# Substitutions in a nanobody directed at an archaeal peptidase A2 domain-containing protein

The target is a peptidase A2 domain-containing protein from Archaea.

Target sequence: MSFDYEEIAGNFYPIIPIELKAKGKRFLTRAYVDSGANFSIFNAEIADYLGLDYRKRDKIYPSGVGGHICAYINEIFISIHDVEIHCKVLFSDEFMVKFNLLGRAGIFDRFRVCFDDPEKKLYLYEKV

Starting nanobody, numbered sequentially along the chain: EVQLVESGGGLVQAGGSLRLSCVASGITLGEYGNAWYRQPPGNERDWVATIRGSDTNYADSVKGRFTVSRDNAKNTLYLQMNSLEPEDTATYYCWDFQEQIWGQGTLVTVSS

Here is the predicted structure of the unmutated complex.
């Protein structure tokens, strides 16, 4: 499957639509596909919408540009196009970046991820 | 610039009603959903209500008393608060899921 990059202020980024699913609810959002992130990470407000008591789960302190934040590991479903994946994700109320992140855990295990910057396209090939 | 501005807060007696407004500029509300949060004095922000399309959800503590709505023509999110209690005293904030931003807040004080 393929996705066009999103144009923001004249630049193109591998930001794709995804749907988070938990507790019989679904939430459509956008996520930056980030091979440098071990886990997908989302704002805690999305967990509130899904009805998740996200703070009852294990804490971790992921590091990255801008330092460390406190986050909580939760298991949810992520849908990308028509592919549903049960994976571990992070929710954090300290997550201050503009975009949610789609990380490696569960995702890069399922897909060969290809960034085609000349075409401004992201390709996902399901691993057979 | 994307901006959310809350208004309608004030002092109200227990059992009273108040309607809060959140006016958005630089963005059209509703595509990814919106929420109300509140921060009681000296405490963390707590979720109050979310609206996304026609789907509305409420925290247990406000269910049946508060109603979230949106007027697309006015690009405005509302929170109707009825049967107010002293524990509803807080600064109320508007949140946008698309831009992932907060408003400045509006103070609600409920006296007994």
């Amino acid at each position: 499957m393929s996705f066009d990059y999103e144009e923001i202020a004249g630049n193109f980024y591998p930001i794709i639509p995804i749907e988070l699913k938990a507790k019989g609810k679904r939430f459509l959002t956008r996520a930056y596909v980030d091979s440098g992130a071990n886990f997908s990470i989302f704002n805690a407000e999305i967990a509130d919408y899904l009805g998740l008591d996200y703070r009852k789960r294990d804490k971790i302190y992921p590091s990255g540009v801008g330092g460390h934040i406190c986050a909580y590991i939760n298991e949810i479903f992520i849908s990308i196009h028509d592919v549903e994946i049960h994976c571990k994700v992070l929710f954090s109320d300290e997550f201050m970046v503009k975009f949610n992140l789609l990380g490696r855990a569960g995702i890069f295990d399922r897909f060969r991820v290809c960034f085609d910057d000349p075409e401004k396209k992201l390709y996902l090939y399901e691993k057979v | 610039e994307v901006q959310l501005v809350e208004s309608g807060g004030g002092l109200v007696q227990a059992g009273g009603s108040l309607r809060l407004s959140c006016v958005a500029s630089g963005i059209t509300l509703g595509e990814y959903g919106n929420a109300w949060y509140r921060q009681p004095p000296g405490n963390e922000r707590d979720w109050v209500a979310t609206i996304r399309g026609s789907d509305t959800n409420y925290a247990d503590s406000v269910k049946g008393r508060f109603t979230v709505s949106r007027d697309n023509a006015k690009n405005t999110l509302y929170l109707q608060m009825n049967s107010l209690e002293p524990e509803d005293t807080a600064t109320y904030y508007c949140w946008d899921f698309q831009e992932q931003i907060w408003g400045q807040g509006t103070l609600v004080t409920v006296s007994s």

All structures and binding outcomes described here are computed predictions, not measurements.

(1) The first mutant has Q98G in the binder's CDR3, where the glutamine only grazes target R30. Carrying Q98G, the modelled complex appears more stable than that of the starting design. The backbone of G98 forms a hydrogen bond with target R30, while binder R52 stops packing against target L28. Glycine probably gives the loop the freedom to bring its main chain up to the arginine, at the price of a side chain that contributes little. This mutant becomes the reference, the design on which further substitutions are made and judged until another improves on it.

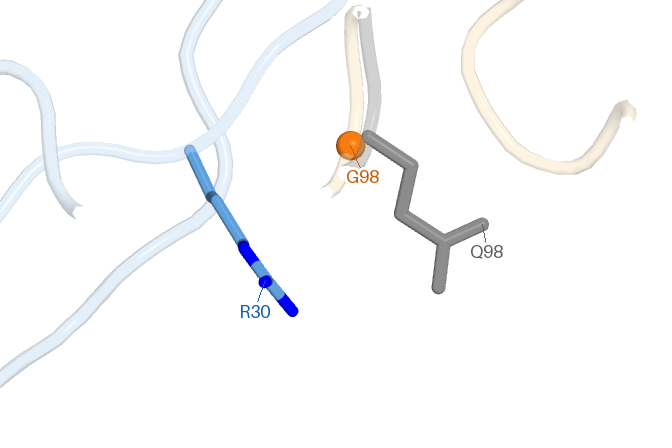
Binder substitution Q98G beside target R30, with the old side chain in gray, the new residue in orange and the target in blue. The close-ups each come from a single predicted structure, whose polar contacts are dashed; the discussion ignores those that don't recur across predictions.

(2) N57H in CDR2 is combined with F97W in CDR3. Binder N57 makes marginal contact with target K25 and Y49, whereas F97 rests against target F27, E45 and I46. Given these substitutions, the mutant is expected to fall far short of the reference in binding. It has no reliable placement on the target, so new contacts cannot be assigned. The larger indole may not fit the space occupied by the phenyl ring, but its effect cannot be separated from that of the histidine.

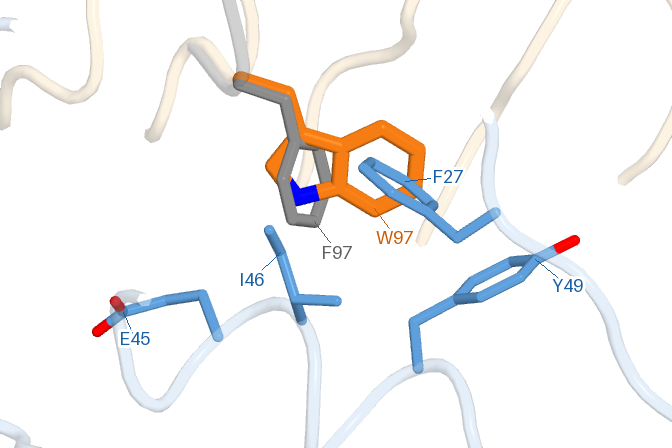
F97W, overlaid on the reference pose, with target F27, E45, I46 and Y49.

(3) Y32R replaces a CDR1 tyrosine that lies against target T29 and R30, and F97Y adds a hydroxyl to the ring that meets target F27, E45 and I46. When the pair is modelled, the complex is strongly destabilized relative to the reference, and no dependable binding mode emerges. An arginine near target R30 could be repelled, and a hydroxyl at binder position 97 could be costly to bury. Either or both may be responsible.

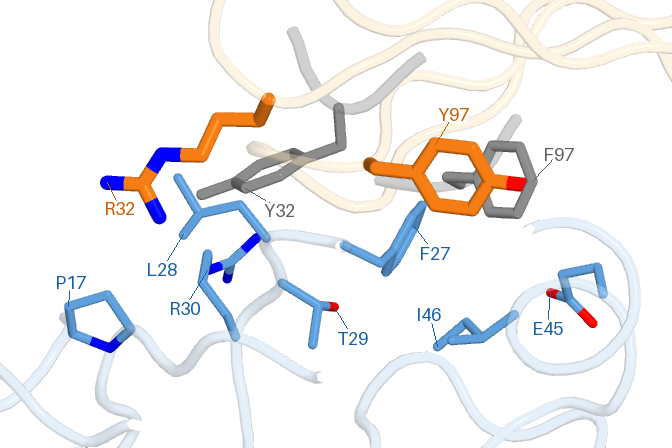
Y32R and F97Y among target residues including F27, T29, R30, E45 and I46.

(4) R52L changes a CDR2 residue packed against target F27 and Y49, and W95N changes a CDR3 residue packed against target N43 and E45. Introducing both into the binder sharply lowers its predicted affinity, and its position on the target becomes uncertain. Asparagine offers much less packing surface than tryptophan, and leucine lacks the reach and polar end of arginine, so each is a plausible cause.

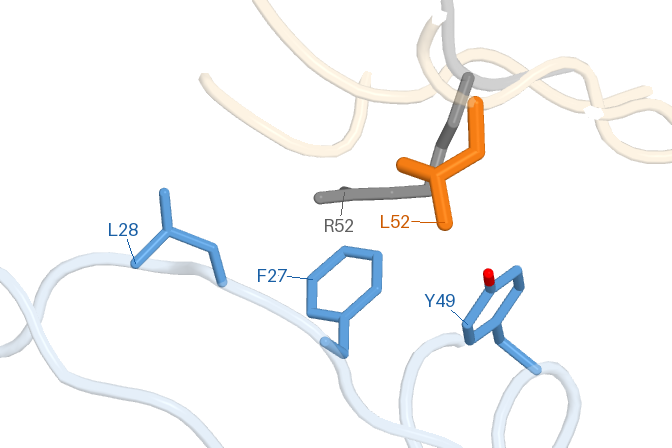
R52L, superimposed on the reference pose, with target F27, L28 and Y49.

(5) N57S shortens the binder residue that brushes target K25 and Y49. Carrying N57S, the computed complex appears about as stable as the reference. The serine keeps only a glancing contact with target Y49, which suggests that neither small polar side chain contributes much here. The substitution is not carried forward.

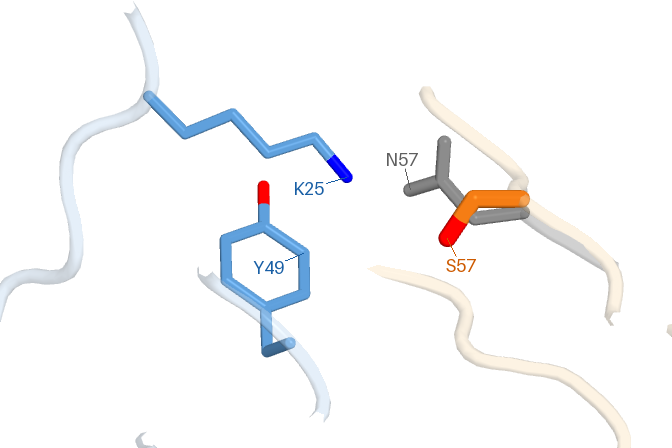
N57S next to target K25 and Y49.

(6) T50K is paired with F97Y. Binder T50, in CDR2, sits against target Y49, and F97 contacts target F27, E45 and I46. Given this pair, the mutant is expected to bind far more weakly than the reference. No trustworthy arrangement of the two chains is found. A long, charged lysine may be hard to accommodate against target Y49. F97Y is shared with mutant 3, which casts suspicion on the added hydroxyl, although neither mutant tests it alone.

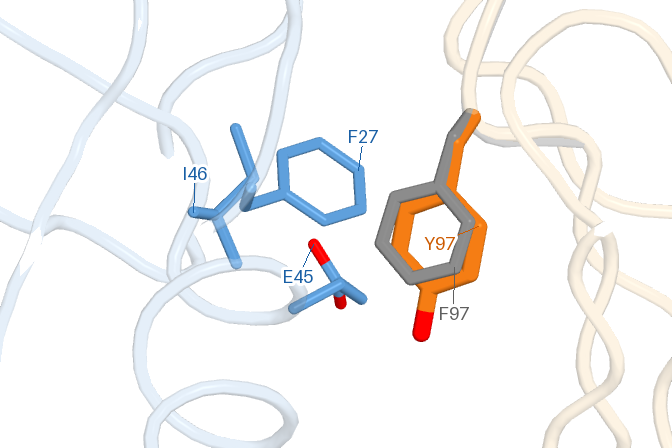
F97Y, placed on the reference pose, with target F27, E45 and I46.

(7) N57W puts a bulky ring where the binder lightly touches target K25 and Y49, and W95R replaces the indole lying on target N43 and E45. When these substitutions are modelled, the complex is much less stable than the reference and its geometry is unresolved. Although an arginine could in principle pair with target E45, any such attraction seems insufficient to offset the loss of the indole, the added bulk at binder position 57, or both.

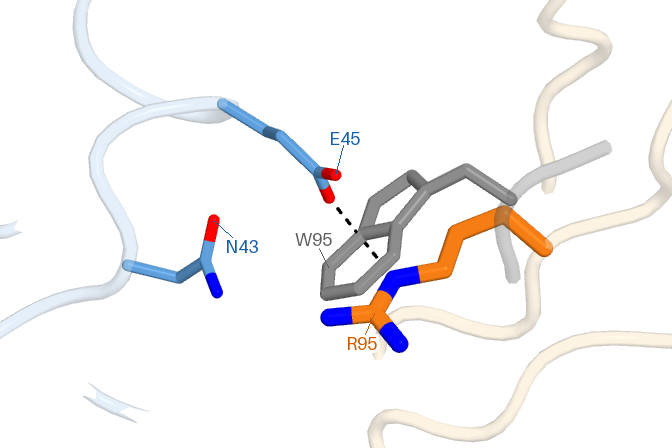
W95R beside target N43 and E45.

(8) W95L alone alters the binder tryptophan that packs against target N43 and E45. Introducing it greatly lowers the predicted affinity and leaves the nanobody without a well-defined bound position. Here the loss can be assigned to position 95. Hydrophobic character is apparently not enough, and the broad, flat face of the indole probably covers these polar target side chains in a way that a smaller, branched leucine cannot.

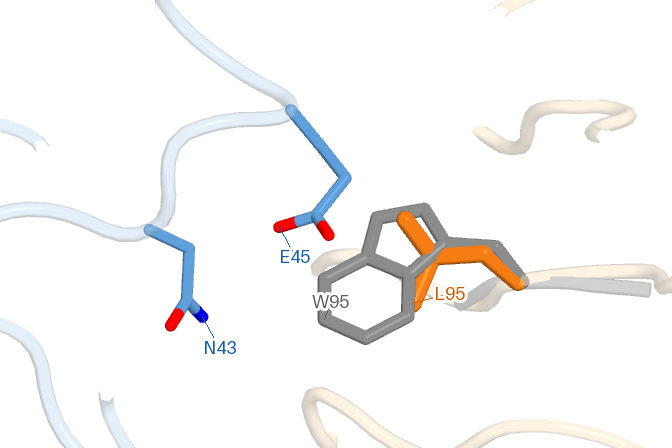
W95L with target N43 and E45.

(9) W95R is combined with Q100A, both in CDR3. Binder W95 lies on target N43 and E45, while Q100 hydrogen-bonds to target N43 and N100 and to the backbone of target V97 and K98. Given both substitutions, binding is expected to be far poorer than that of the reference. The prediction settles on no credible complex. Alanine cannot make the glutamine's side-chain hydrogen bonds, but mutant 8 shows that replacing W95 can be damaging enough by itself, so the cost of Q100A is unknown.

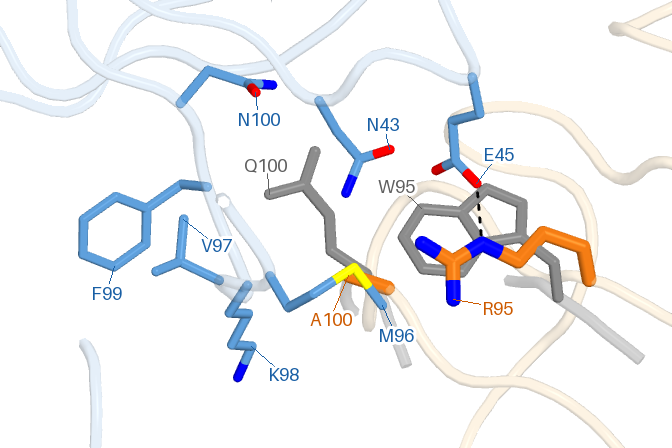
W95R and Q100A with target N43, E45 and the stretch from M96 to N100.

(10) Y32F removes the hydroxyl from the binder ring lying against target T29 and R30, and F97K replaces the ring in contact with target F27, E45 and I46. When the two are modelled, the complex is heavily destabilized, and the binder cannot be placed with any certainty. F97K is the more drastic change, since it brings a charge up to nonpolar target F27 and I46, even with E45 nearby. A contribution from Y32F cannot be excluded.

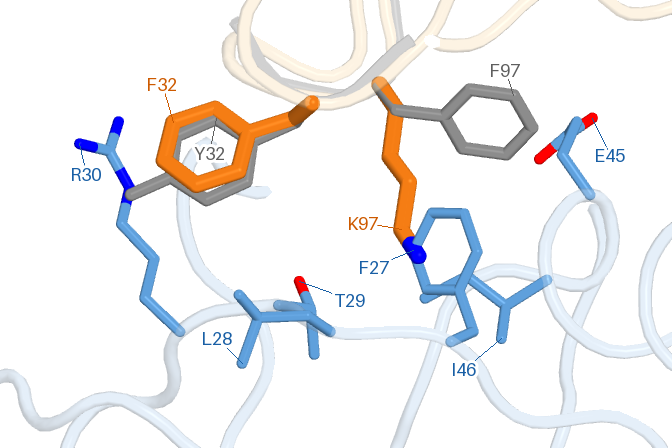
Y32F and F97K, overlaid on the reference pose, with target F27 to R30, E45 and I46.

(11) R52Q and N57K both fall in CDR2, where R52 rests on target F27 and Y49 and N57 skims target K25 and Y49. Introducing them into the binder raises its predicted affinity far above that of the reference. Q52 packs against target F27 and L28 and hydrogen-bonds to the L28 backbone, and K57 lies against target K25 and Y49. Binder Y32 also gains contact with target L28. Glutamine seems well sized to meet the target main chain, and the lysine's long aliphatic stem may supply packing that asparagine and serine cannot, despite the like charge on target K25. The gain cannot be divided between the substitutions, and both enter the new reference.

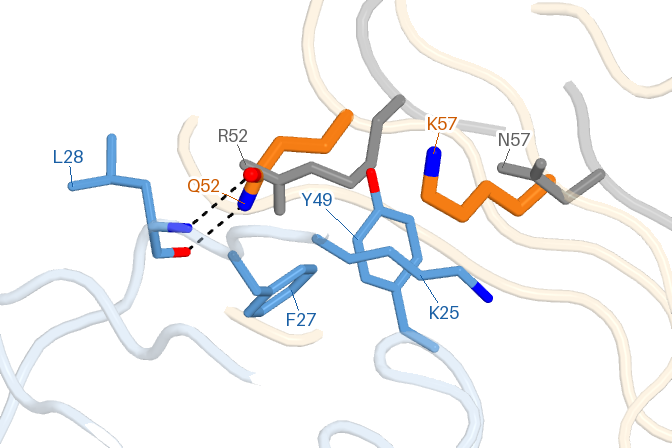
R52Q and N57K with target K25, F27, L28 and Y49.

(12) Q52L replaces the binder glutamine that contacts target F27 and L28 and bonds to the L28 backbone. Carrying Q52L, the modelled complex appears far less stable than the reference. Leucine packs against target F27 and Y49 but makes no hydrogen bond to L28, and binder Y32 loses its packing on target L28 and T29. A new hydrogen bond from binder D55 to target Y49 does not compensate. As the two side chains are similar in size, the amide is probably what matters, perhaps by holding this part of the binder close to target L28.

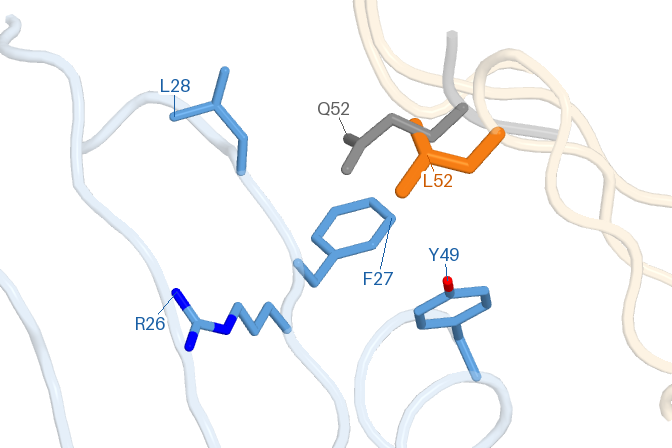
Q52L with target R26, F27, L28 and Y49.

(13) G30N changes a CDR1 residue with no persistent target contact, and K57M changes the lysine lying against target K25 and Y49. Given these substitutions, the mutant is expected to surpass the reference in binding. N30 likewise makes no lasting contact, and M57 has the same partners as the lysine, so the contacts alone do not explain the gain. Methionine may preserve the packing while removing a positive charge beside target K25, though an indirect effect of G30N on its loop is also possible. The mutant becomes the reference, with both substitutions retained.

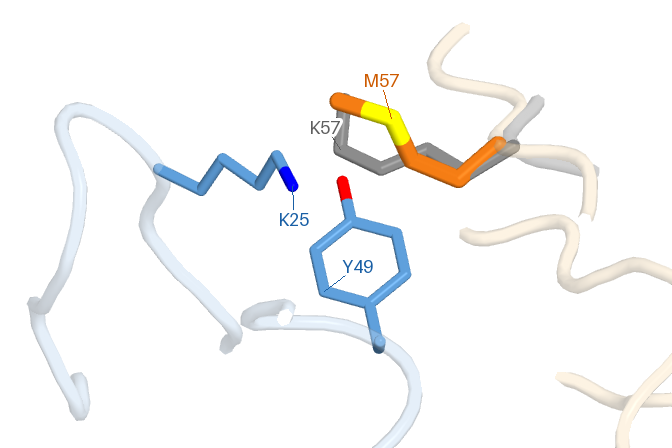
K57M alongside target K25 and Y49.

(14) Y32Q exchanges the binder tyrosine spanning target L28, T29 and R30 for a flexible amide side chain. When it is modelled, the complex is greatly destabilized relative to the reference. Q32 packs only against target R30. The salt bridge from binder E44 to target R55 disappears, as do the hydrogen bonds from the binder G98 backbone to target R30 and from binder Q100 to target N100. Such scattered losses suggest that the tyrosine helps to orient the whole nanobody.

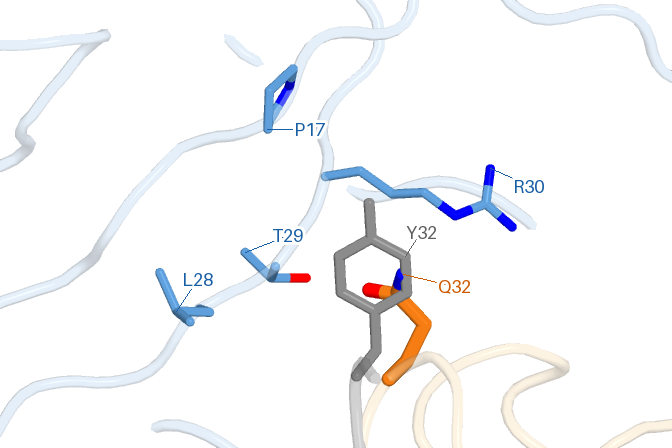
Y32Q with target P17, L28, T29 and R30.

(15) W95N, previously paired with R52L, now stands alone in replacing the indole on target N43 and E45. Introducing it lowers the predicted affinity by a wide margin. N95 makes no sustained contact with the target, binder E44 loses its salt bridge to target R55, and binder Q100 loses its hydrogen bond to target N100. As with leucine, the smaller side chain probably cannot fill the space left by the ring, and the interface seems to loosen beyond the substituted site.

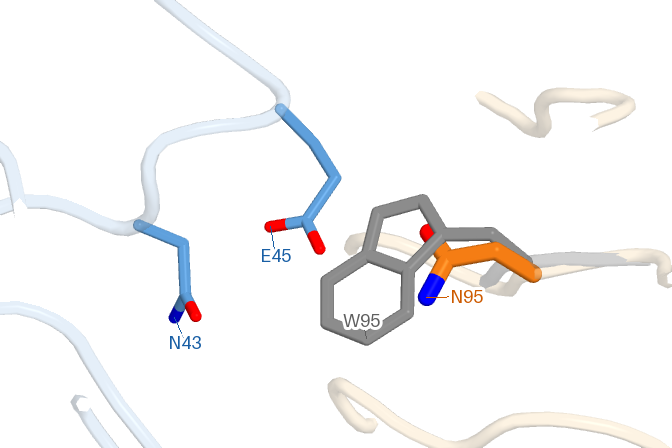
W95N near target N43 and E45.

(16) Y32G removes the binder side chain lying along target L28, T29 and R30, and F97L places an aliphatic residue where the phenyl ring meets target F27, E45 and I46. Given both, the mutant is expected to fall far below the reference in binding, and no reliable bound structure is obtained. In view of mutant 14, losing the tyrosine could be sufficient, so whether leucine is tolerated at position 97 remains open.

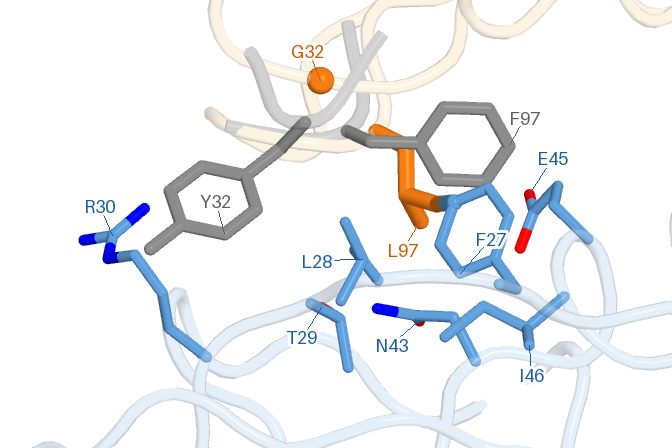
Y32G and F97L with target F27 to R30, N43, E45 and I46.

The best design overall is mutant 13, which carries G30N, R52Q, N57M and Q98G relative to the starting nanobody. It is predicted to bind far better than the starting design, and its interface is modelled with confidence.

Final sequence: EVQLVESGGGLVQAGGSLRLSCVASGITLNEYGNAWYRQPPGNERDWVATIQGSDTMYADSVKGRFTVSRDNAKNTLYLQMNSLEPEDTATYYCWDFGEQIWGQGTLVTVSS

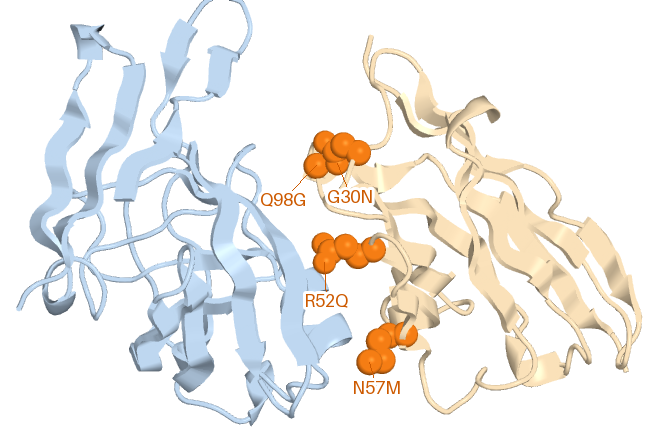
The whole final complex, with the target in pale blue, the binder in pale orange and the side chains that differ from the start as orange spheres.

For this target, the predictions favor a binder that lays aromatic side chains across the strand from F27 to R30 and the neighboring surface from N43 to Y49. The clearest cases are binder Y32, against target L28, T29 and R30, and binder W95, against target N43 and E45. Binder F97 bridges the strand and helix and is best retained, although its replacements all occur alongside another substitution.

Around these rings, the predictions favor glutamine at binder position 52, bonded to the target L28 backbone, and glycine at 98, whose own backbone bonds to target R30. A long, uncharged side chain such as methionine appears to suit position 57, against target K25 and Y49, though that evidence comes from double mutants. The modelled interface also retains the hydrogen bonds of binder Q100, salt bridges from binder E44 and E99 to target R55 and K98 respectively, and the packing of binder Y37, W47, T50 and W102 along the target helix bearing E45, D48 and Y49.

The predictions most clearly disfavor smaller, nonaromatic residues in place of binder Y32 or W95, and leucine in place of Q52. Charged residues at binder positions 32, 50, 95 and 97, larger rings at 97 and alanine at 100 also warrant caution, since they appear only in double mutants that are predicted to bind far more weakly.